# Fitting a minibinder to a tetratricopeptide repeat protein

How does a small protein grip a surface that is both greasy and charged? Our target, a tetratricopeptide repeat protein from Archangiaceae, sets leucines, valines and phenylalanines among arginines, a lysine and aspartates. Covering the first group sheds water favorably, while covering the second is costly unless the charges find partners. All structures and binding effects here come from computation, not measurement.

The target sequence: MHMTPEELRSRLQAAKQLQAGSARRIQAHRELAEQCPACVPNLLSLSRSLLLDRQDTGAQERFDEGEQALRLAVESSGEDASALVELAHFLDVVRDSPEEAEPLFAEAAQRASKLLEEAWAGWIGVLSQQEKFDAALELSSRAQRVFPDSELIAEATALVRQSAAREE

The starting binder, 87 residues long: MTNEEFIILAVEIISVIYEAFVAHESDLTSREEFRREILPRVRKHWKKVDEELGFTPEELKKEERAVPYLFDIALEAMEESREEEER

Predicted complex (target, then binder):
Amino acid sequence: MHMTPEELRSRLQAAKQLQAGSARRIQAHRELAEQCPACVPNLLSLSRSLLLDRQDTGAQERFDEGEQALRLAVESSGEDASALVELAHFLDVVRDSPEEAEPLFAEAAQRASKLLEEAWAGWIGVLSQQEKFDAALELSSRAQRVFPDSELIAEATALVRQSAAREE
Amino acid sequence: MTNEEFIILAVEIISVIYEAFVAHESDLTSREEFRREILPRVRKHWKKVDEELGFTPEELKKEERAVPYLFDIALEAMEESREEEER
Repeated sequence: MHMTPEELRSRLQAAKQLQAGSARRIQAHRELAEQCPACVPNLLSLSRSLLLDRQDTGAQERFDEGEQALRLAVESSGEDASALVELAHFLDVVRDSPEEAEPLFAEAAQRASKLLEEAWAGWIGVLSQQEKFDAALELSSRAQRVFPDSELIAEATALVRQSAAREE
Repeated sequence: MTNEEFIILAVEIISVIYEAFVAHESDLTSREEFRREILPRVRKHWKKVDEELGFTPEELKKEERAVPYLFDIALEAMEESREEEER
């Protein structure tokens, strides 16, 4: 079975257009998960849709299915920070288990901080490449306040100053 | 009440207030605007439900944790079904 990226996005968007928490929306996400089990955005939407189902019966089964979708999303994304945060919230609120949620939030925060550091360093660099040296140094100052010990940001900043000096 | 009953009740309250708000305040266009305007009304309504049902201290603390989380999930899903994304 071969689903193109365009088909996947279209199927996901069509599922999201269905009414929140409806049986139709939940079923659409389930069918897509069968065809593309590693589609993280679909797995997250499935879990959310199952949680929004208001039926009095079957809640435990729906919550179990939602948790499994979130765990697969974490696995399939390589423990992406956003998937970790979603699973952590579910464990905290739906499972009333803040002790299980805590390490997942901590890991998510560490991963998010590393990504922000890398994004800022890269941003500084491309501002310098465009000869926007004042903007690069302003961003560097902000980034160093958050990450004072970042070698990555310090290196990017040093290159900005070297490049600015060559331009006089 | 059970945790499952609590979750179902919270989603019901959020959905009803969201639909009532959208019917009367259709000018809002961003998720942040909806959150800013609707979440306080959900919390205020939850206090009225407490007056009628008599929540335990544990249930009241659970509301503080759970309602913002469930609200954000519900808001995202309802806005998705009302909007058509450009490609």

Each mutant is built on the best design so far and compared with it. Mutated residues always belong to the binder, and the partners they touch belong to the target.

## The faces of helices 1 and 3

Assume we introduce Glu4→Pro and Arg87→Lys. Glu4, in helix 1, rests on target Ala59 and Phe63, while Arg87 has no lasting partner. Is binding predicted to drop? Yes, it is. Pro4 makes no stable contact, the binder shifts, and its Asn3 loses a hydrogen bond to the backbone of target Val94. Proline may disturb the start of the helix.

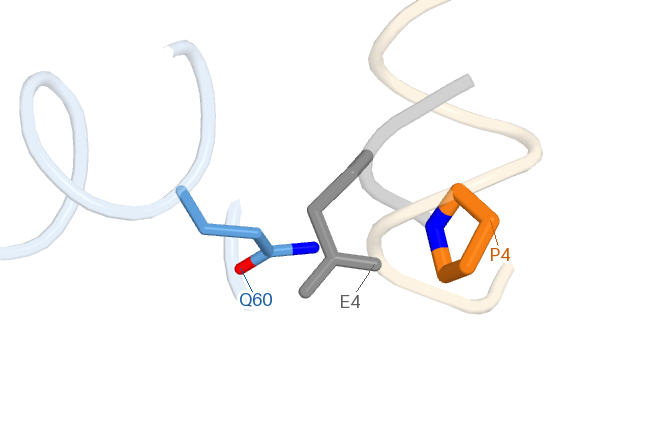
Glu4→Pro near target Gln60, with the old binder overlaid on the new pose: old side chain gray, new one orange, target residues blue. Here and below, any dashes link polar atoms that lie close in one sampled model; the text goes by what most predictions agree on, which may be fewer bonds.

In helix 3, Tyr69 lies against target Leu51, His89 and Val93, Ile73 against Arg48 and Leu52, and Glu80 forms salt bridges with Lys16 and Arg25. Is a mutant with Tyr69→Asn, Ile73→Phe and Glu80→Leu predicted to bind more strongly? No, it appears far weaker, and no reliable placement emerges. An aromatic ring, a snug fit and a charge all change together, so the blame cannot be divided.

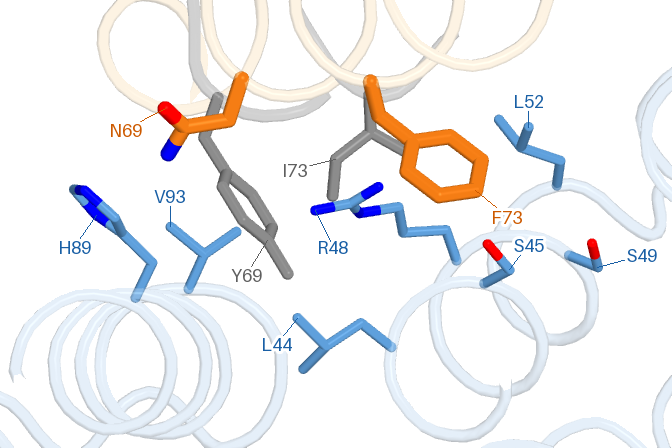
Tyr69→Asn and Ile73→Phe overlaid on the earlier pose, near target Arg48, Leu52, His89 and Val93.

Say we engineer Glu12→Tyr, Tyr69→Phe and Glu84→Asp. Glu12 pairs with target Arg54, Tyr69 covers the Leu51 patch, and Glu84 grazes Gln13 and Gln17. Gain, loss or no real change? A predicted loss. Phe69 keeps the tyrosine's partners, Asp84 hydrogen-bonds to Gln17, and Tyr12 leans on Arg54 without a salt bridge. These contacts do not single out a cause.

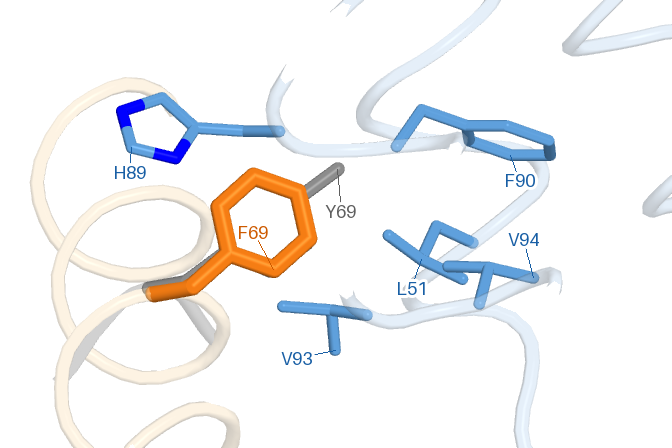
Tyr69→Phe beside target Leu51, His89, Phe90, Val93 and Val94.

Ile73 sits on target Arg48 and Leu52, Glu76 pairs with Arg48, and Glu85 brushes Gln13 and Gln17. Do Ile73→Tyr, Glu76→Trp and Glu85→Tyr sacrifice binding strength? Yes, predicted strength falls sharply, and the binder's position becomes uncertain. Large rings may crowd Arg48 while depriving it of its acidic partner.

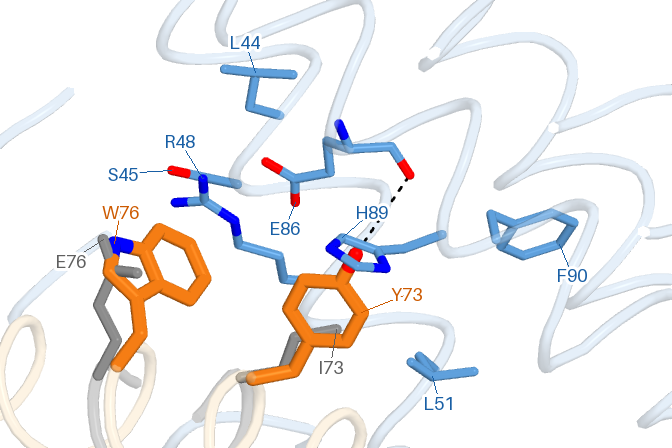
Ile73→Tyr and Glu76→Trp near target Leu44, Arg48, Leu51 and His89.

## Around the target's Phe63, Arg54 and Leu51

Assume we make Ile7→Met and Ser81→Gln. Ile7 meets target Phe63, and Ser81 skims the stretch from Lys16 to Ala20. Is binding expected to drop? Yes, it is predicted to weaken. Met7 adds Ala59 as a partner, but the binder moves and its Val11 leaves target Leu52, while Gln81 stays peripheral. Flexible methionine may seat the helix less well than branched isoleucine.

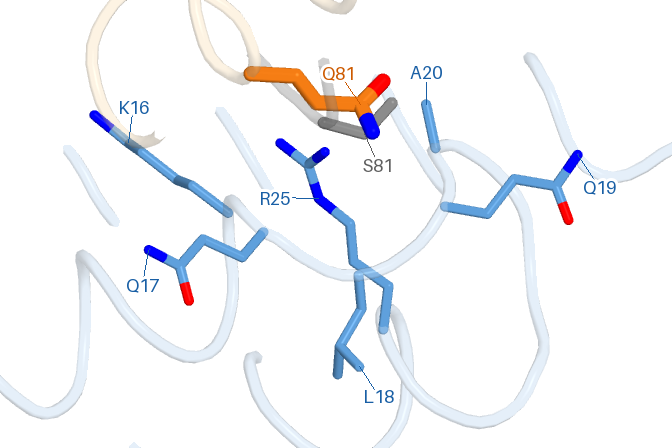
Ser81→Gln beside target Lys16 through Ala20 and Arg25.

Ile8 lies along target Arg54, and Tyr69 against Leu51, His89 and Val93. Is the mutant carrying Ile8→Val and Tyr69→Lys predicted to bind more tightly? No, it appears much weaker, with no trustworthy arrangement of the complex. Lysine would bring a charge into a largely nonpolar patch, a plausible penalty.

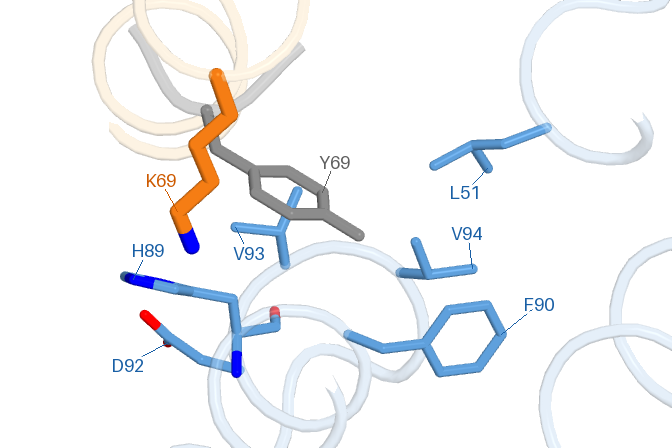
Tyr69→Lys overlaid on the earlier pose, near target Leu51, His89, Asp92 and Val93.

Say we shorten the acid that pairs with target Arg54, using Glu12→Asp, and add Arg87→Lys at the free tail. Gain, loss or no real change? The prediction is a loss. Asp12 gives up the salt bridge and lies near target Asp56, while Lys87 remains unengaged. Repulsion between the aspartates is a likely contributor.

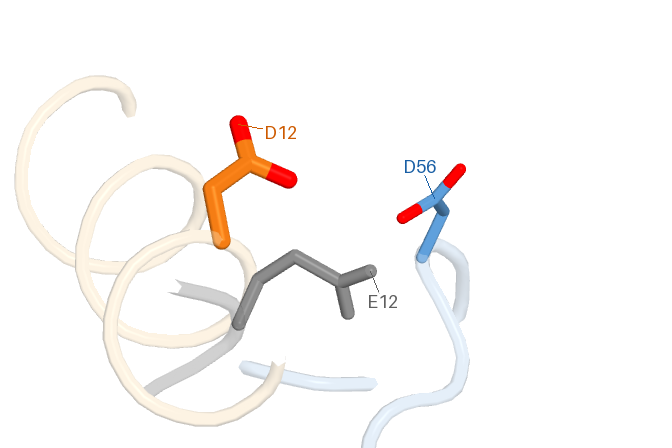
Glu12→Asp near target Asp56, with the old binder overlaid on the new pose.

Ser15 only grazes target Arg54, Tyr69 covers the Leu51 patch, and Arg87 is free. Do Ser15→Gly, Tyr69→Leu and Arg87→Gln cost binding strength? Yes, the predicted cost is large, and the binder finds no convincing position. Greasiness alone may not replace a broad ring at 69, although glycine could also loosen helix 1.

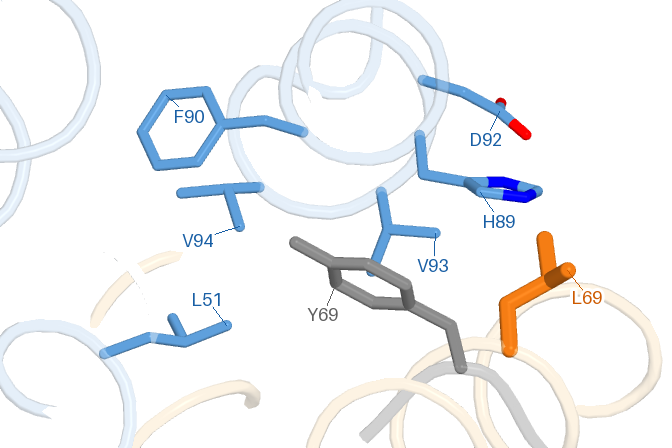
Tyr69→Leu near target Leu51, His89, Phe90 and Val93.

## The middle of helix 3 and its charged flanks

Assume we introduce Ile8→Val and Glu80→Met, where Ile8 touches target Arg54 and Glu80 pairs with Lys16 and Arg25. Is binding predicted to fall? Yes, it is. The binder shifts, Val8 loses hold of Arg54, and Met80 touches Lys16 but cannot form salt bridges, which probably matters. Still, the complex remains well defined with Val8, pointing to Lys69 as the main trouble in their earlier pairing.

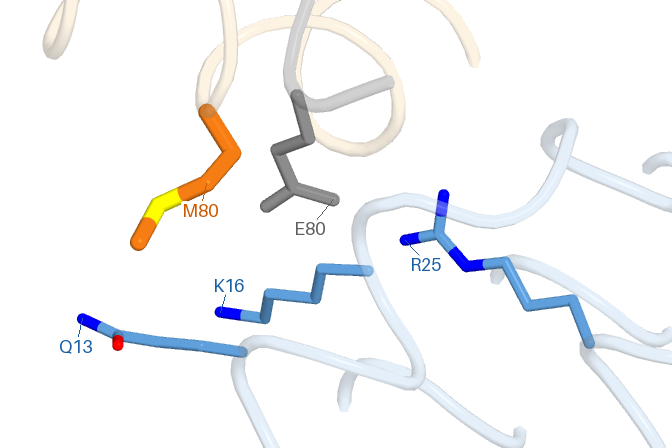
Glu80→Met beside target Gln13, Lys16 and Arg25.

Glu12 pairs with target Arg54, Tyr69 contacts Leu51, His89 and Val93, and Glu83, in the tail, has no regular partner. Is the mutant with Glu12→Gln, Tyr69→Trp and Glu83→Pro predicted to bind more strongly? Yes, it appears stronger, and becomes the best design so far. Trp69 keeps the old partners and reaches Phe90 too. Gln12 rests on Arg54 without a salt bridge, so that pairing seems dispensable, and Pro83 stays free. The larger ring plausibly covers more nonpolar surface, but no mutant tests it alone.

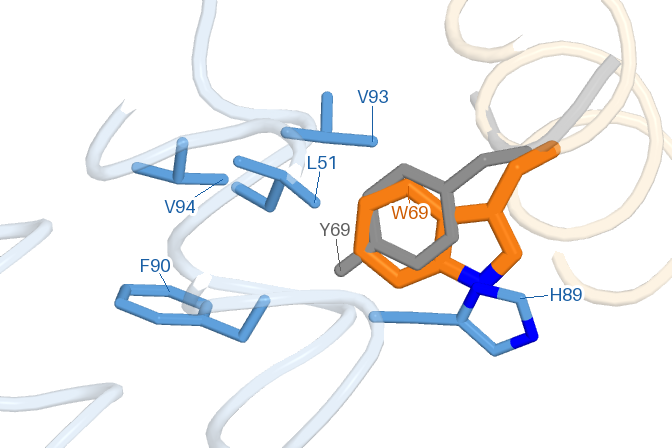
Tyr69→Trp beside target Leu51, His89, Phe90, Val93 and Val94.

Say we add Lys62→Gln and Glu80→Asp to this new design. Lys62 lies against target Asp96, and Glu80 still pairs with Lys16 and Arg25. Gain, loss or no real change? A computed loss. The binder shifts and Gln62 hydrogen-bonds to the backbone of target Val93, but Asp80 loses its salt bridges. The charge is unchanged at 80, so reach probably matters as well.

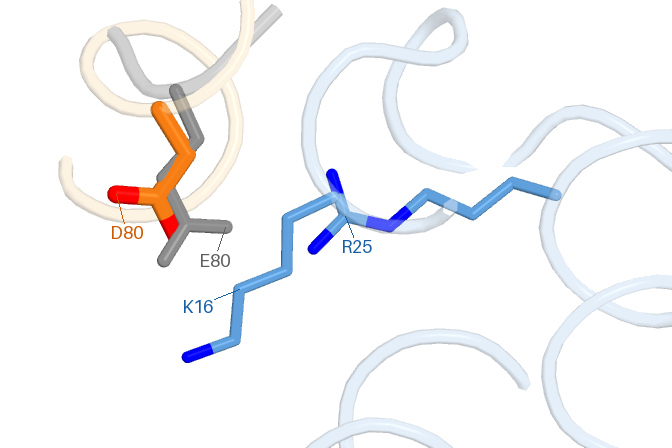
Glu80→Asp beside target Lys16 and Arg25.

## The start of helix 1 and the Leu52 region

Thr2 has no stable partner, and Glu4 now rests on target Gln60 and Phe63. Do Thr2→Ser and Glu4→Leu sacrifice binding strength? No, predicted strength improves, and both are carried forward. Neither new residue keeps a contact, although binder Ile14 now meets target Leu52. The contacts leave this gain largely unexplained, but Pro4's earlier trouble seems to involve more than a lost contact.

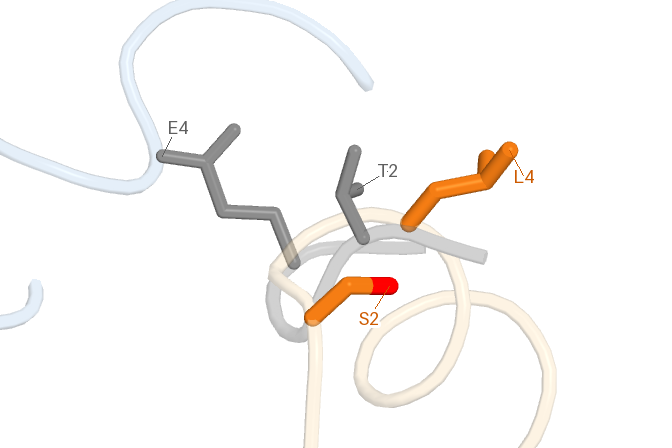
Glu4→Leu and Thr2→Ser, with the old binder overlaid on the new pose and no target residue near enough to draw.

Assume we next make Ile7→Met, Val11→Ile and Arg65→Lys. In this design Ile7 touches target Arg54 and Asp56, Val11 touches Arg54, and Arg65 pairs with Asp92. Is binding predicted to drop? Yes, it is. Met7 moves to Phe63, Val93 and Val94, Ile11 reaches Leu51, Leu52 and Phe63, and Lys65 pairs with Asp92 and Asp96. Yet the shift takes binder Phe6 off target Leu51 and Phe63, perhaps outweighing those gains.

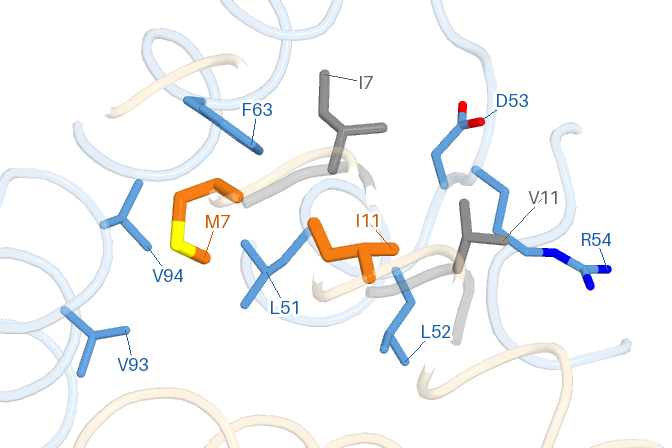
Ile7→Met and Val11→Ile near target Leu51, Leu52, Arg54 and Phe63, with the old binder overlaid on the new pose.

Ile7 lies on target Arg54 and Asp56, while Ala74 just reaches Leu52. Is the mutant with Ile7→Leu and Ala74→Gly expected to bind more strongly? No, it appears far weaker. Leu7 turns to Phe63 and Val94, and Gly74 remains marginal. The contacts do not explain so large a fall, though glycine may destabilize helix 3.

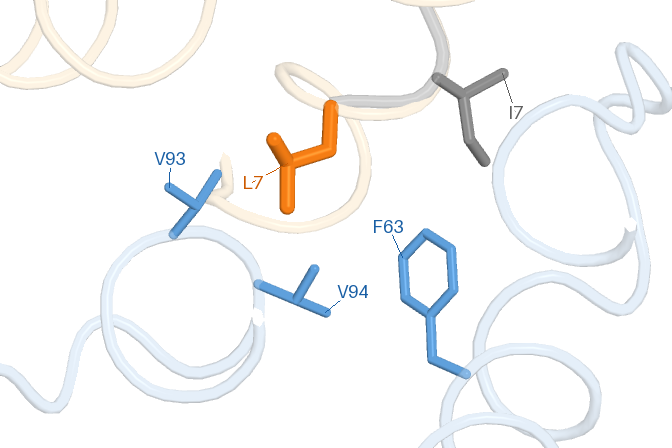
Ile7→Leu near target Phe63, Val93 and Val94, with the old binder overlaid on the new pose.

Say we combine Ile7→Met, again beside target Arg54 and Asp56, with Glu84→Leu at a now unengaged tail position. Gain, loss or no real change? We get a predicted loss. Leu84 stays free, Met7 settles on Phe63, Val93 and Val94, and binder Phe6 again leaves Leu51 and Phe63. The repetition suggests that methionine favors a less useful placement of helix 1.

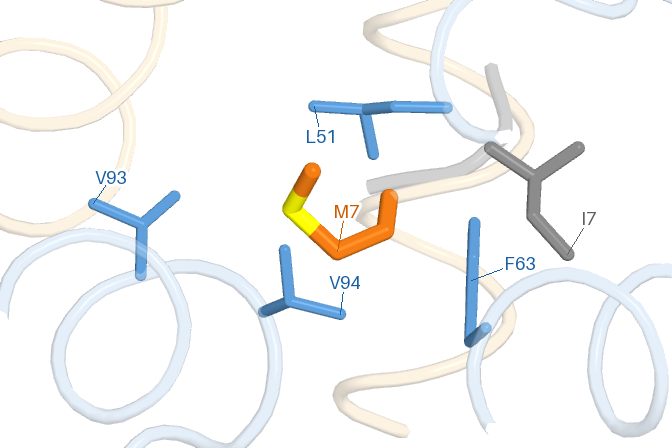
Ile7→Met near target Leu51, Phe63, Val93 and Val94, with the old binder overlaid on the new pose.

Asn3 rests on target Ala59 and Phe63, Val22 has no lasting partner, and Ala74 skims Leu52. Do Asn3→His, Val22→Gln and Ala74→Tyr give up binding strength? Yes, the modelled loss is large. His3 hydrogen-bonds to the backbone of Val93 and Val94, Tyr74 presses on Leu52, and Gln22 stays free. The binder shifts, and its Phe6 and Ile7 lose earlier partners, so the added bulk may pry helix 1 from its seat.

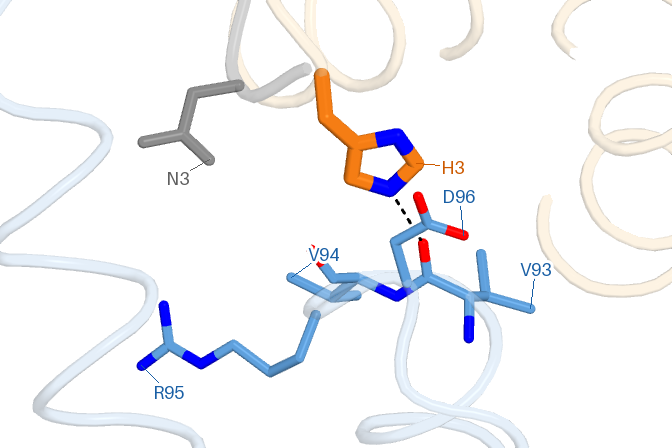
Asn3→His near target Val93, Val94, Arg95 and Asp96, with the old binder overlaid on the new pose.

## The whole interface

The best design overall carries Thr2→Ser, Glu4→Leu, Glu12→Gln, Tyr69→Trp and Glu83→Pro. Its interface is confidently modelled, and it is predicted to bind more strongly than the starting binder.

Its sequence: MSNLEFIILAVQIISVIYEAFVAHESDLTSREEFRREILPRVRKHWKKVDEELGFTPEELKKEERAVPWLFDIALEAMEESRPEEER

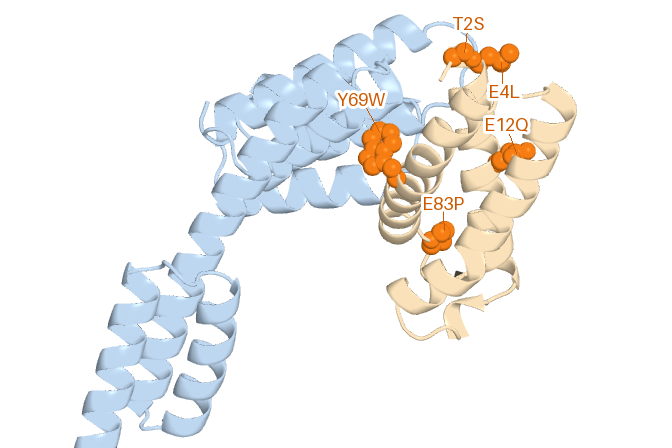
The final complex, with the target pale blue, the binder pale orange and side chains that differ from the start as orange spheres.

So what does this target want? Since mutations always came in groups, each preference is an inference. The predictions favor a large aromatic at binder position 69, with tryptophan covering target Leu51, His89, Phe90, Val93 and Val94. Beside it, they favor a branched nonpolar Ile73 on target Arg48 and Leu52. Binder helix 1 supplies Phe6 against target Leu51, Phe63 and Val94, and Ile7, Val11 and Ile14 along target Arg54.

Around this core, the favored design matches charges. Binder Glu76 meets target Arg48, binder Glu80 reaches target Lys16 and Arg25, and binder Lys62 and Arg65 meet target Asp96 and Asp92.

The predictions argue against nonaromatic residues at 69, rings at 73, and shortening or neutralizing Glu80. They also disfavor aspartate at 12, proline at 4, methionine or leucine at 7, and glycine or tyrosine at 74. Above all, they favor keeping helix 1 seated, since new contacts there repeatedly fail to make up for those displaced.